# Tuning a minibinder against shikimate kinase

The target was shikimate kinase from Cytobacillus: MEDKSIVLIGFMGVGKTSIGTELAKKLHWGLIDTDERIEQQFGMSTSKIFLDHGEEVFRKAESELIEQLSAEEKQILSLGGGAFLNSKNREICLQNSTVVLIELSWENWLDRYPLIKDTRPKLNGLSTDEMYHLYKERQAHYQPYHLKINVDGKTAEEAAELIVSGIG

The starting design was a three-helix minibinder of 75 residues: METQREKRERLARIASAMIETAYRDGIIPERMYRRYTRLHRAAANAPPTGGFNSADDAAIEALKRLILELYAYLQ

Predicted complex (target, then binder):
């Protein structure tokens, strides 16, 4: 296993940063959550960046950060949920990093949704069918990748162990 | 320093771009696209109806809510 960065992608609520934290501990690597880093750069939350500057400004900062960080060694990058929608970001990550898709089945994601809906109340306007459509459409954007890890019924530590084994 | 009218116009542009991107990319279904487009039109195009602090302020708050709803889909 070489030292090139590991990029974690996946739908909202799958636990990318929690899994990344455990993975960083196991490898003795750094962890960077790209949304948090962008918040540090702007001095405000990502939602306020959208309000004050718009999506385009956010996505430009996101792409520049991904390009910079994916080329570093011994780093885990936990990408924001929309980062892989941009084909340039996908190309850069696939070229510079090991891209790992964190997959949670629809059934297990739906089970988690009541626990996360208070932090994501905007999704409350969607029916279950509409949430399923969102989930399915996003899966099309989470390719290609080098490794896919299914995390149904797994803790973040167990998921990190699967990643270590899969890369190894 | 941005006036309230300028803020309303800026938020309207941000919201419009987010609606179109979210729909184009399959992030929101057609029902929500139509809903958000109607809400955007109402807030962005309503004429100022008096004073410095009522119509523009209401439109600004409606546009902020719209942007935050779209943000939740896009993160």
């Amino acid at each position: 296993m070489e030292d090139k960065s590991i990029v974690l992608i996946g739908f909202m609520g799958v636990g990318k940063t929690s899994i990344g934290t455990e993975l960083a501990k196991k490898l003795h690597w750094g962890l960077i959550d790209t949304d948090e880093r962008i918040e540090q750069q702007f001095g405000m939350s990502t939602s306020k960046i959208f309000l004050d500057h718009g999506e385009e400004v956010f996505r430009k900062a996101e792409s520049e950060l991904i390009e910079q960080l994916s080329a570093e060694e011994k780093q885990i990058l936990s990408l924001g949920g929309g980062a892989f929608l941009n084909s340039k970001n996908r190309e850069i990550c696939l070229q510079n990093s090991t891209v790992v898709l964190i997959e949670l089945s629809w059934e297990n994601w739906l089970d988690r949704y009541p626990l996360i809906k208070d932090t994501r109340p905007k999704l409350n306007g969607l029916s279950t069918d509409e949430m399923y459509h969102l989930y399915k459409e996003r899966q099309a954007h989470y390719q290609p990748y080098h490794l896919k890890i299914n995390v149904d019924g797994k803790t973040a530590e167990e998921a990190a162990e699967l990643i270590v084994s899969g890369i190894g | 320093m941005e006036t309230q009218r300028e803020k309303r116009e800026r938020l309207a542009r941000i919201a419009s771009a987010m609606i179109e991107t979210a729909y184009r990319d399959g992030i929101i279904p057609e029902r929500m696209y139509r809903r958000y487009t109607r809400l955007h039109r109402a807030a962005a195009n309503a004429p100022p109806t008096g004073g410095f602090n009522s119509a523009d302020d209401a439109a600004i708050e409606a546009l902020k809510r719209l942007i935050l709803e779209l943000y939740a889909y896009l993160q």

In the starting model, binder helices 1 and 3 met a hydrophobic patch around target F50 and L51. Near the binder's C terminus, Y73 rested against target L123 and L126, while backbone hydrogen bonds reached target R59 and R138. From helix 2, binder R31 formed a salt bridge with target E130.

All structures and effects on binding described here were computed, not measured. Each variant was made from, and compared with, the best design so far, called the baseline.

## 1. L74M

The L74M variant's affinity was estimated to be close to that of the baseline. In binder helix 3, L74 had lain against target F50, with its backbone hydrogen bonded to target R59. Methionine, also nonpolar but more flexible, leaned on target E55 instead. The exchange appeared even, and leucine was kept.

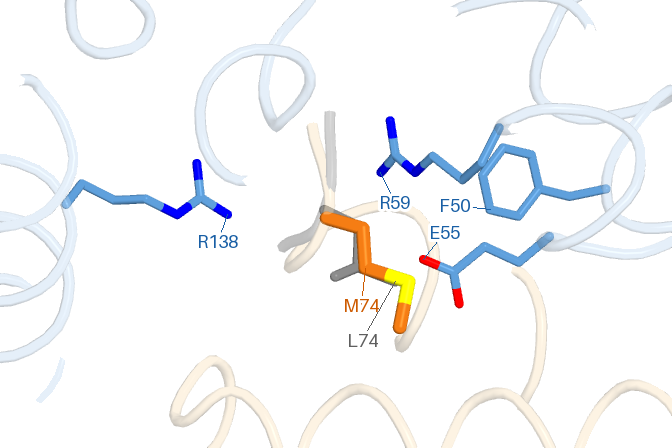
L74M near target F50, E55, R59 and R138, with the old side chain gray, the new one orange and target residues blue. In every panel, a dashed line is a polar contact in that particular model; the description keeps to bonds found in a majority of the models.

## 2. H40L/T49R/K64E

Variant H40L/T49R/K64E was predicted to bind about as well as the baseline. Binder positions 40 and 49, in helix 2 and a loop, had no lasting contact before or after. Position 64 in helix 3 touched target L51 despite the charge reversal, suggesting that its carbon stem supplied the contact. Binder R31 lost its salt bridge, and Y73 left target L126. The changes were dropped.

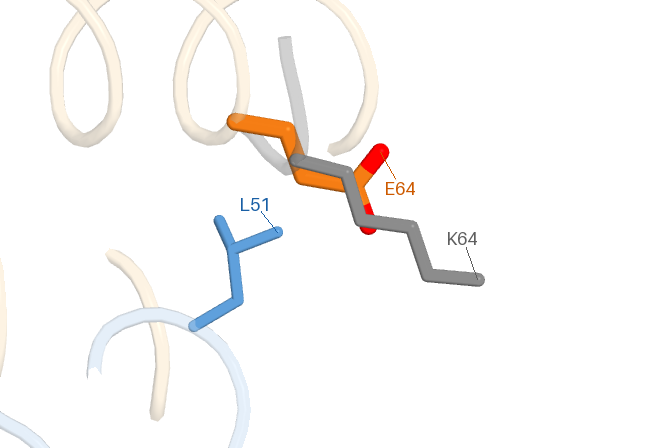
K64E beside target L51.

## 3. D25N

D25N left modelled target engagement comparable to the baseline. This helix 1 position only grazed target H141, whether charged or neutral. A hydrogen bond appeared between binder Q75 and target D35 without evident benefit, and the starting design remained the baseline.

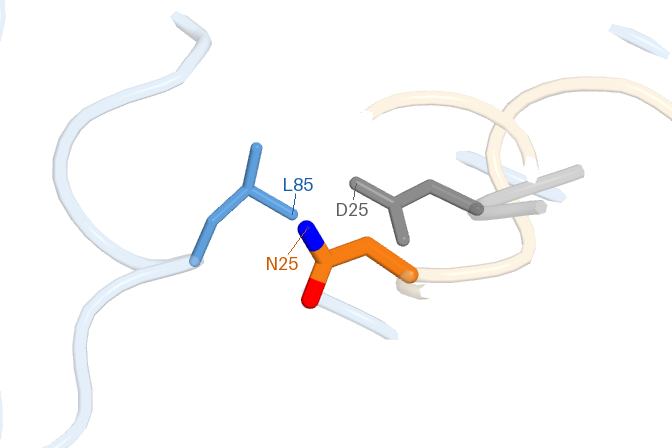
D25N with target L85.

## 4. A22N

The A22N variant's affinity was estimated to be far higher than that of the baseline. Alanine in binder helix 1 had made no stable contact, whereas asparagine hydrogen bonded to target E55. An amide is a good donor to a carboxylate, which plausibly explained the gain. Binder Q75 also acquired a backbone hydrogen bond to target R138, although binder R31 lost its salt bridge and Y73 left target L126. A22N was carried forward.

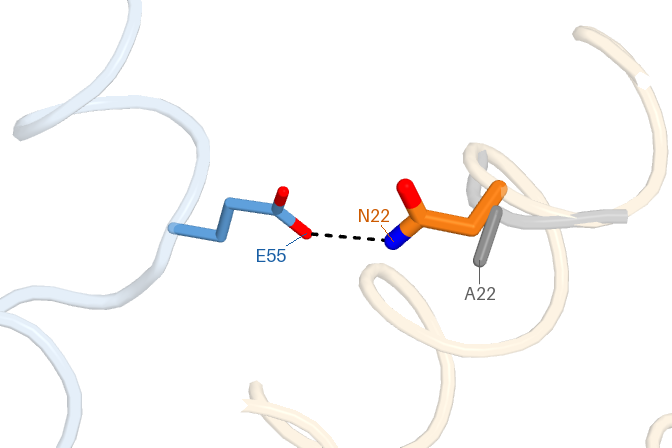
A22N and target E55, with the old binder laid onto the new pose.

## 5. L11Y/Y73W/L74S

Variant L11Y/Y73W/L74S behaved in the model as a severely compromised binder. In the baseline, binder Y73 lay against target L134, hydrogen bonded to E137, and engaged K122 and R138 through its backbone. Tryptophan kept the R138 bond and rested on K122, but lost the others.

Binder Y11 in helix 1 settled against target L51, S74 hydrogen bonded to target R59, and the R31 salt bridge returned. However, binder N22 let go of target E55. No single change could be blamed, and all were discarded.

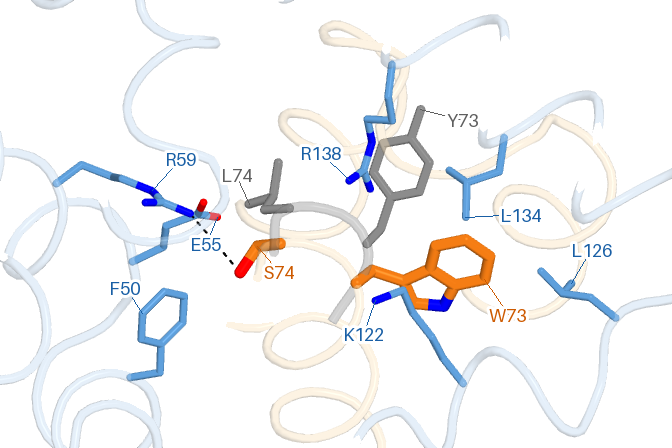
L74S and Y73W among target F50, R59, K122, L134 and R138.

## 6. Q75N

With Q75N, predicted engagement was essentially unchanged. The binder's last residue kept its amide on a shorter side chain and traded a backbone hydrogen bond to target R138 for a hydrogen bond to target R59. One polar contact seemed to substitute for the other, and glutamine stayed.

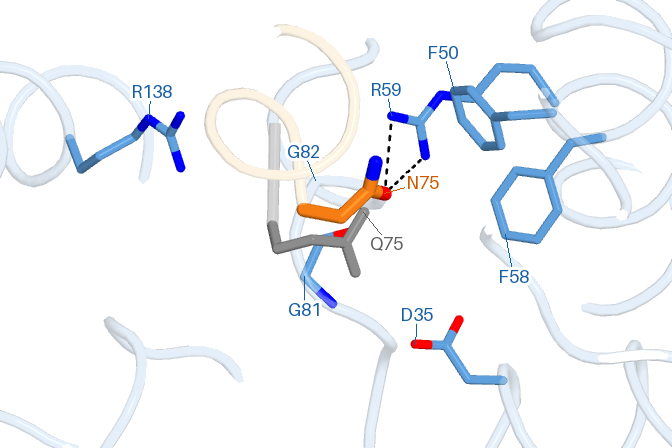
Q75N near target D35, R59, G82 and R138.

## 7. L74K

The estimated affinity of L74K fell far below that of the baseline. Binder L74 had shared a backbone-to-backbone hydrogen bond with target G82. Lysine instead formed a salt bridge with target E55, but brought its positive charge close to that of target R59.

The pose shifted, separating binder N22 from target E55 and binder Y73 from target L134. New polar contacts from binder T21, D25 and R31 apparently did not compensate. A new salt bridge may cost more than it gives if it displaces existing contacts. Leucine was retained.

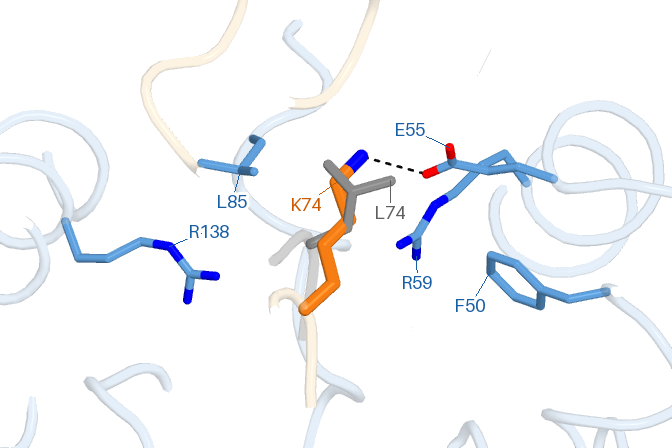
L74K with target F50, E55, R59, L85 and R138.

## 8. Y73Q

Variant Y73Q was predicted to be a weaker binder and was set aside. Glutamine preserved the backbone hydrogen bonds to target K122 and R138 and added another bond to K122, but it lost target L134 and E137. Tyrosine's ability to cover a leucine with its ring while offering a hydroxyl to a glutamate probably mattered here.

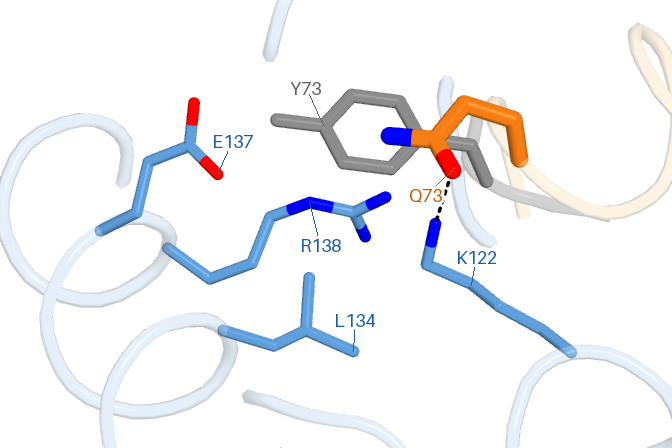
Y73Q among target K122, L134, E137 and R138.

## 9. L68M

L68M had little computed effect on engagement. Leucine in binder helix 3 touched target L51, and the longer methionine reached target S47 as well. Either nonpolar side chain seemed adequate, so the baseline stood.

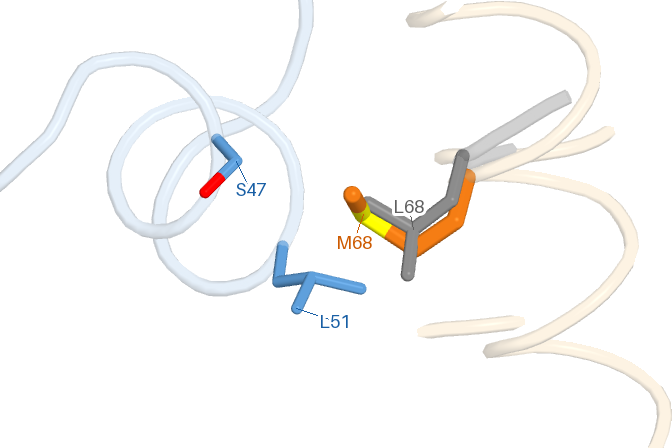
L68M beside target S47 and L51.

## 10. I14V/L74R/Q75A

Affinity for the target was estimated to be much lower with I14V/L74R/Q75A. In helix 1, binder V14 still touched target G54, while binder A75 met target M12 and lost the backbone bond to R138. Binder R74 made extensive contacts, pairing with target D35 and lying along F50, F58 and G81, but it also approached the positively charged target R59 and R120.

The binder shifted, and its N22 bond to target E55 broke. As with lysine, charge repulsion may have contributed, although arginine was not tested alone. None of the changes was kept.

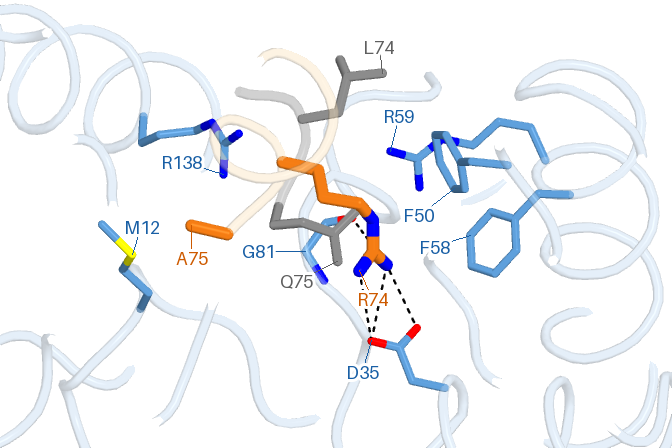
L74R and Q75A among target M12, D35, F50, R59 and R138.

## 11. L11E/K64R/Y73E

Variant L11E/K64R/Y73E was modelled as a far poorer binder and was rejected. It could not be placed reliably on the target, so its contacts were unknown. Previously, binder L11 had brushed target L51, K64 had rested against it, and Y73 had engaged target L134 and E137. Glutamates might fit poorly beside those leucines and that acid, but this remained conjecture.

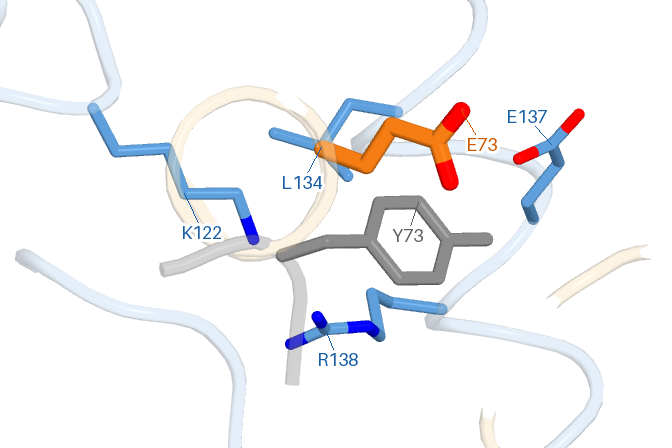
Y73E with target K122, L134, E137 and R138, the variant laid onto the earlier design's pose.

## 12. M18T/Y73Q/L74Y

M18T/Y73Q/L74Y sharply reduced predicted engagement, and the baseline was unchanged. Again, no trustworthy bound arrangement emerged. Binder M18 in helix 1 had lain against target F50 and E55, which a short, polar threonine might not reach. Y73Q had already been unfavorable alone, but the larger loss could not be divided among the changes.

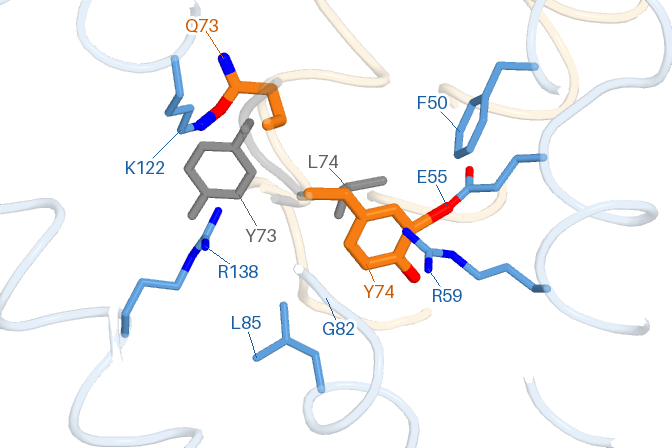
L74Y and Y73Q near target F50, E55, G82, K122 and R138.

## 13. L68I/A72D/L74Y

The L68I/A72D/L74Y variant's estimated affinity was far lower than the baseline's. Along binder helix 3, I68 still touched target L51, and D72 stayed against target K122, hydrogen bonding to its backbone. Binder Y74 met target F50 and hydrogen bonded to E55, but the backbone link to target G82 vanished, as did that from binder Q75 to target R138. A bulky ring may have unsettled the binder's tail, though its role was not isolated. The variant was discarded.

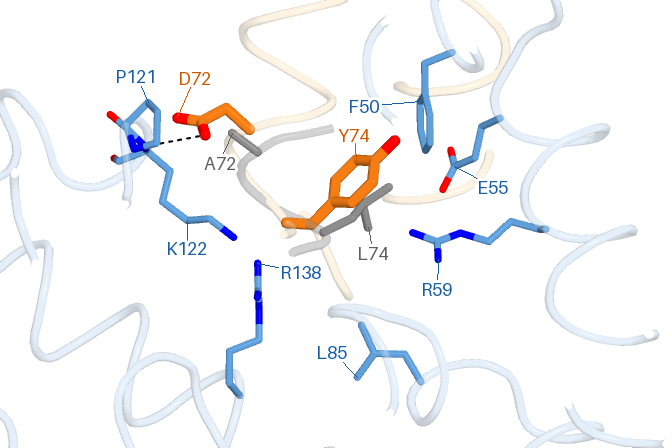
L74Y and A72D with target F50, E55, P121, K122 and R138.

## 14. L74F

Variant L74F behaved as a weaker binder in the model and was not kept. Phenylalanine retained the backbone bond to target G82, while binder Q75 lost its bond to target R138. Q75N had given up that bond without penalty, albeit with a replacement, so the contacts explained the result only partly. A rigid ring may have fitted less well than an aliphatic chain.

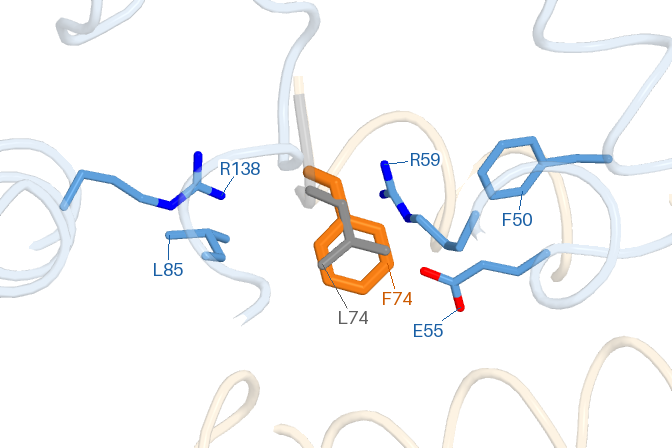
L74F among target F50, E55, R59, L85 and R138.

## 15. Y71F

Y71F improved predicted engagement relative to the baseline. Removing the hydroxyl from this helix 3 residue eliminated a hydrogen bond to target T46, while the ring stayed against target T46, S47 and F50. A hydroxyl must shed water to enter an interface, and its bond here may not have repaid that cost. Y71F joined A22N in the baseline.

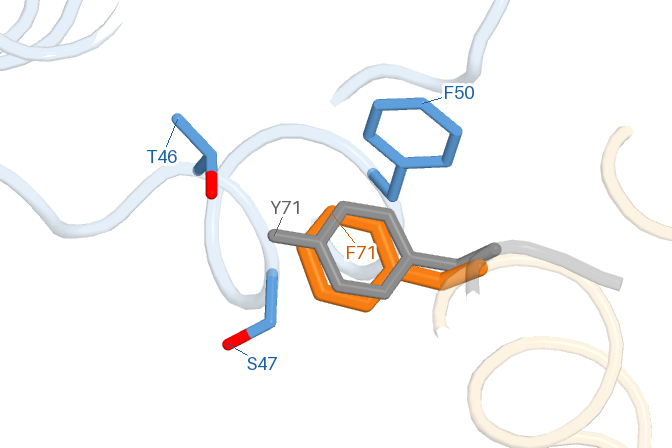
Y71F against target T46, S47 and F50.

## 16. E61D/L63F/I67V

The E61D/L63F/I67V variant's affinity was estimated to be higher than that of the baseline. In binder helix 3, positions 61 and 63 made no persistent target contact before or after, and the smaller V67 still touched target F50 and L51.

Elsewhere, binder L11, M32 and F71 gained packing against target L51, L126 and P121, respectively, while binder Y73 no longer rested on target K122. The helices may have settled differently against the target, but no individual change could be credited. All three were kept.

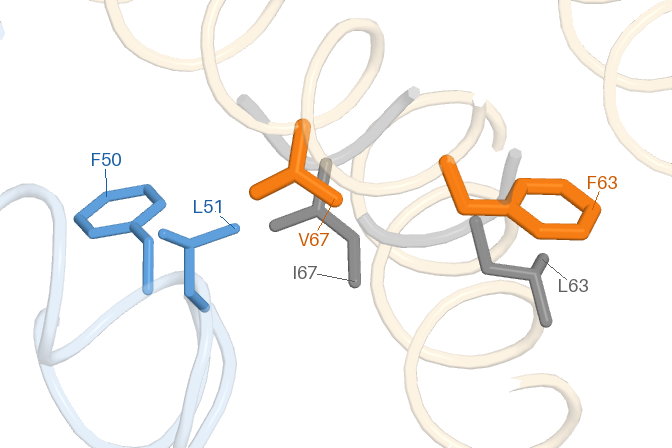
I67V and L63F with target F50 and L51.

## The resulting design

The best design carried A22N/E61D/L63F/I67V/Y71F. Its interface was modelled with confidence, and it was predicted to bind far better than the start.

Its sequence was: METQREKRERLARIASAMIETNYRDGIIPERMYRRYTRLHRAAANAPPTGGFNSADDAAIDAFKRLVLELFAYLQ

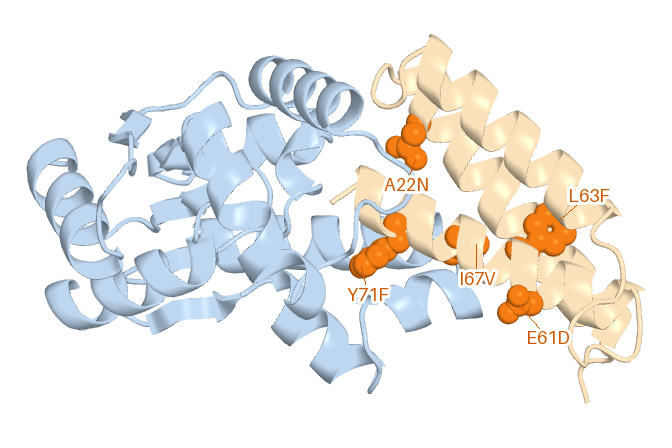
The whole final complex, with the target pale blue, the binder pale orange and side chains that differ from the start as orange spheres.

## What this target wants from a binder

The predictions favored nonpolar coverage of target F50 and L51, supplied by binder L11, M18, V67, L68 and F71, with phenylalanine preferred over tyrosine at 71. Beside that patch, they favored a hydrogen bond donor to target E55: asparagine at binder position 22 gave the largest predicted gain.

At binder position 73, they favored tyrosine, which finally lay against target L126 and L134 with its backbone bonded to R138. Position 74 suited an uncharged aliphatic side chain, either leucine or, in the starting design, methionine. Binder positions 25, 40, 49, 64, 68 and 75 each tolerated a substitution.

The predictions argued against removing the ring at binder position 73, placing a ring or a positive charge at 74, and adding contacts at the expense of the bond between binder N22 and target E55.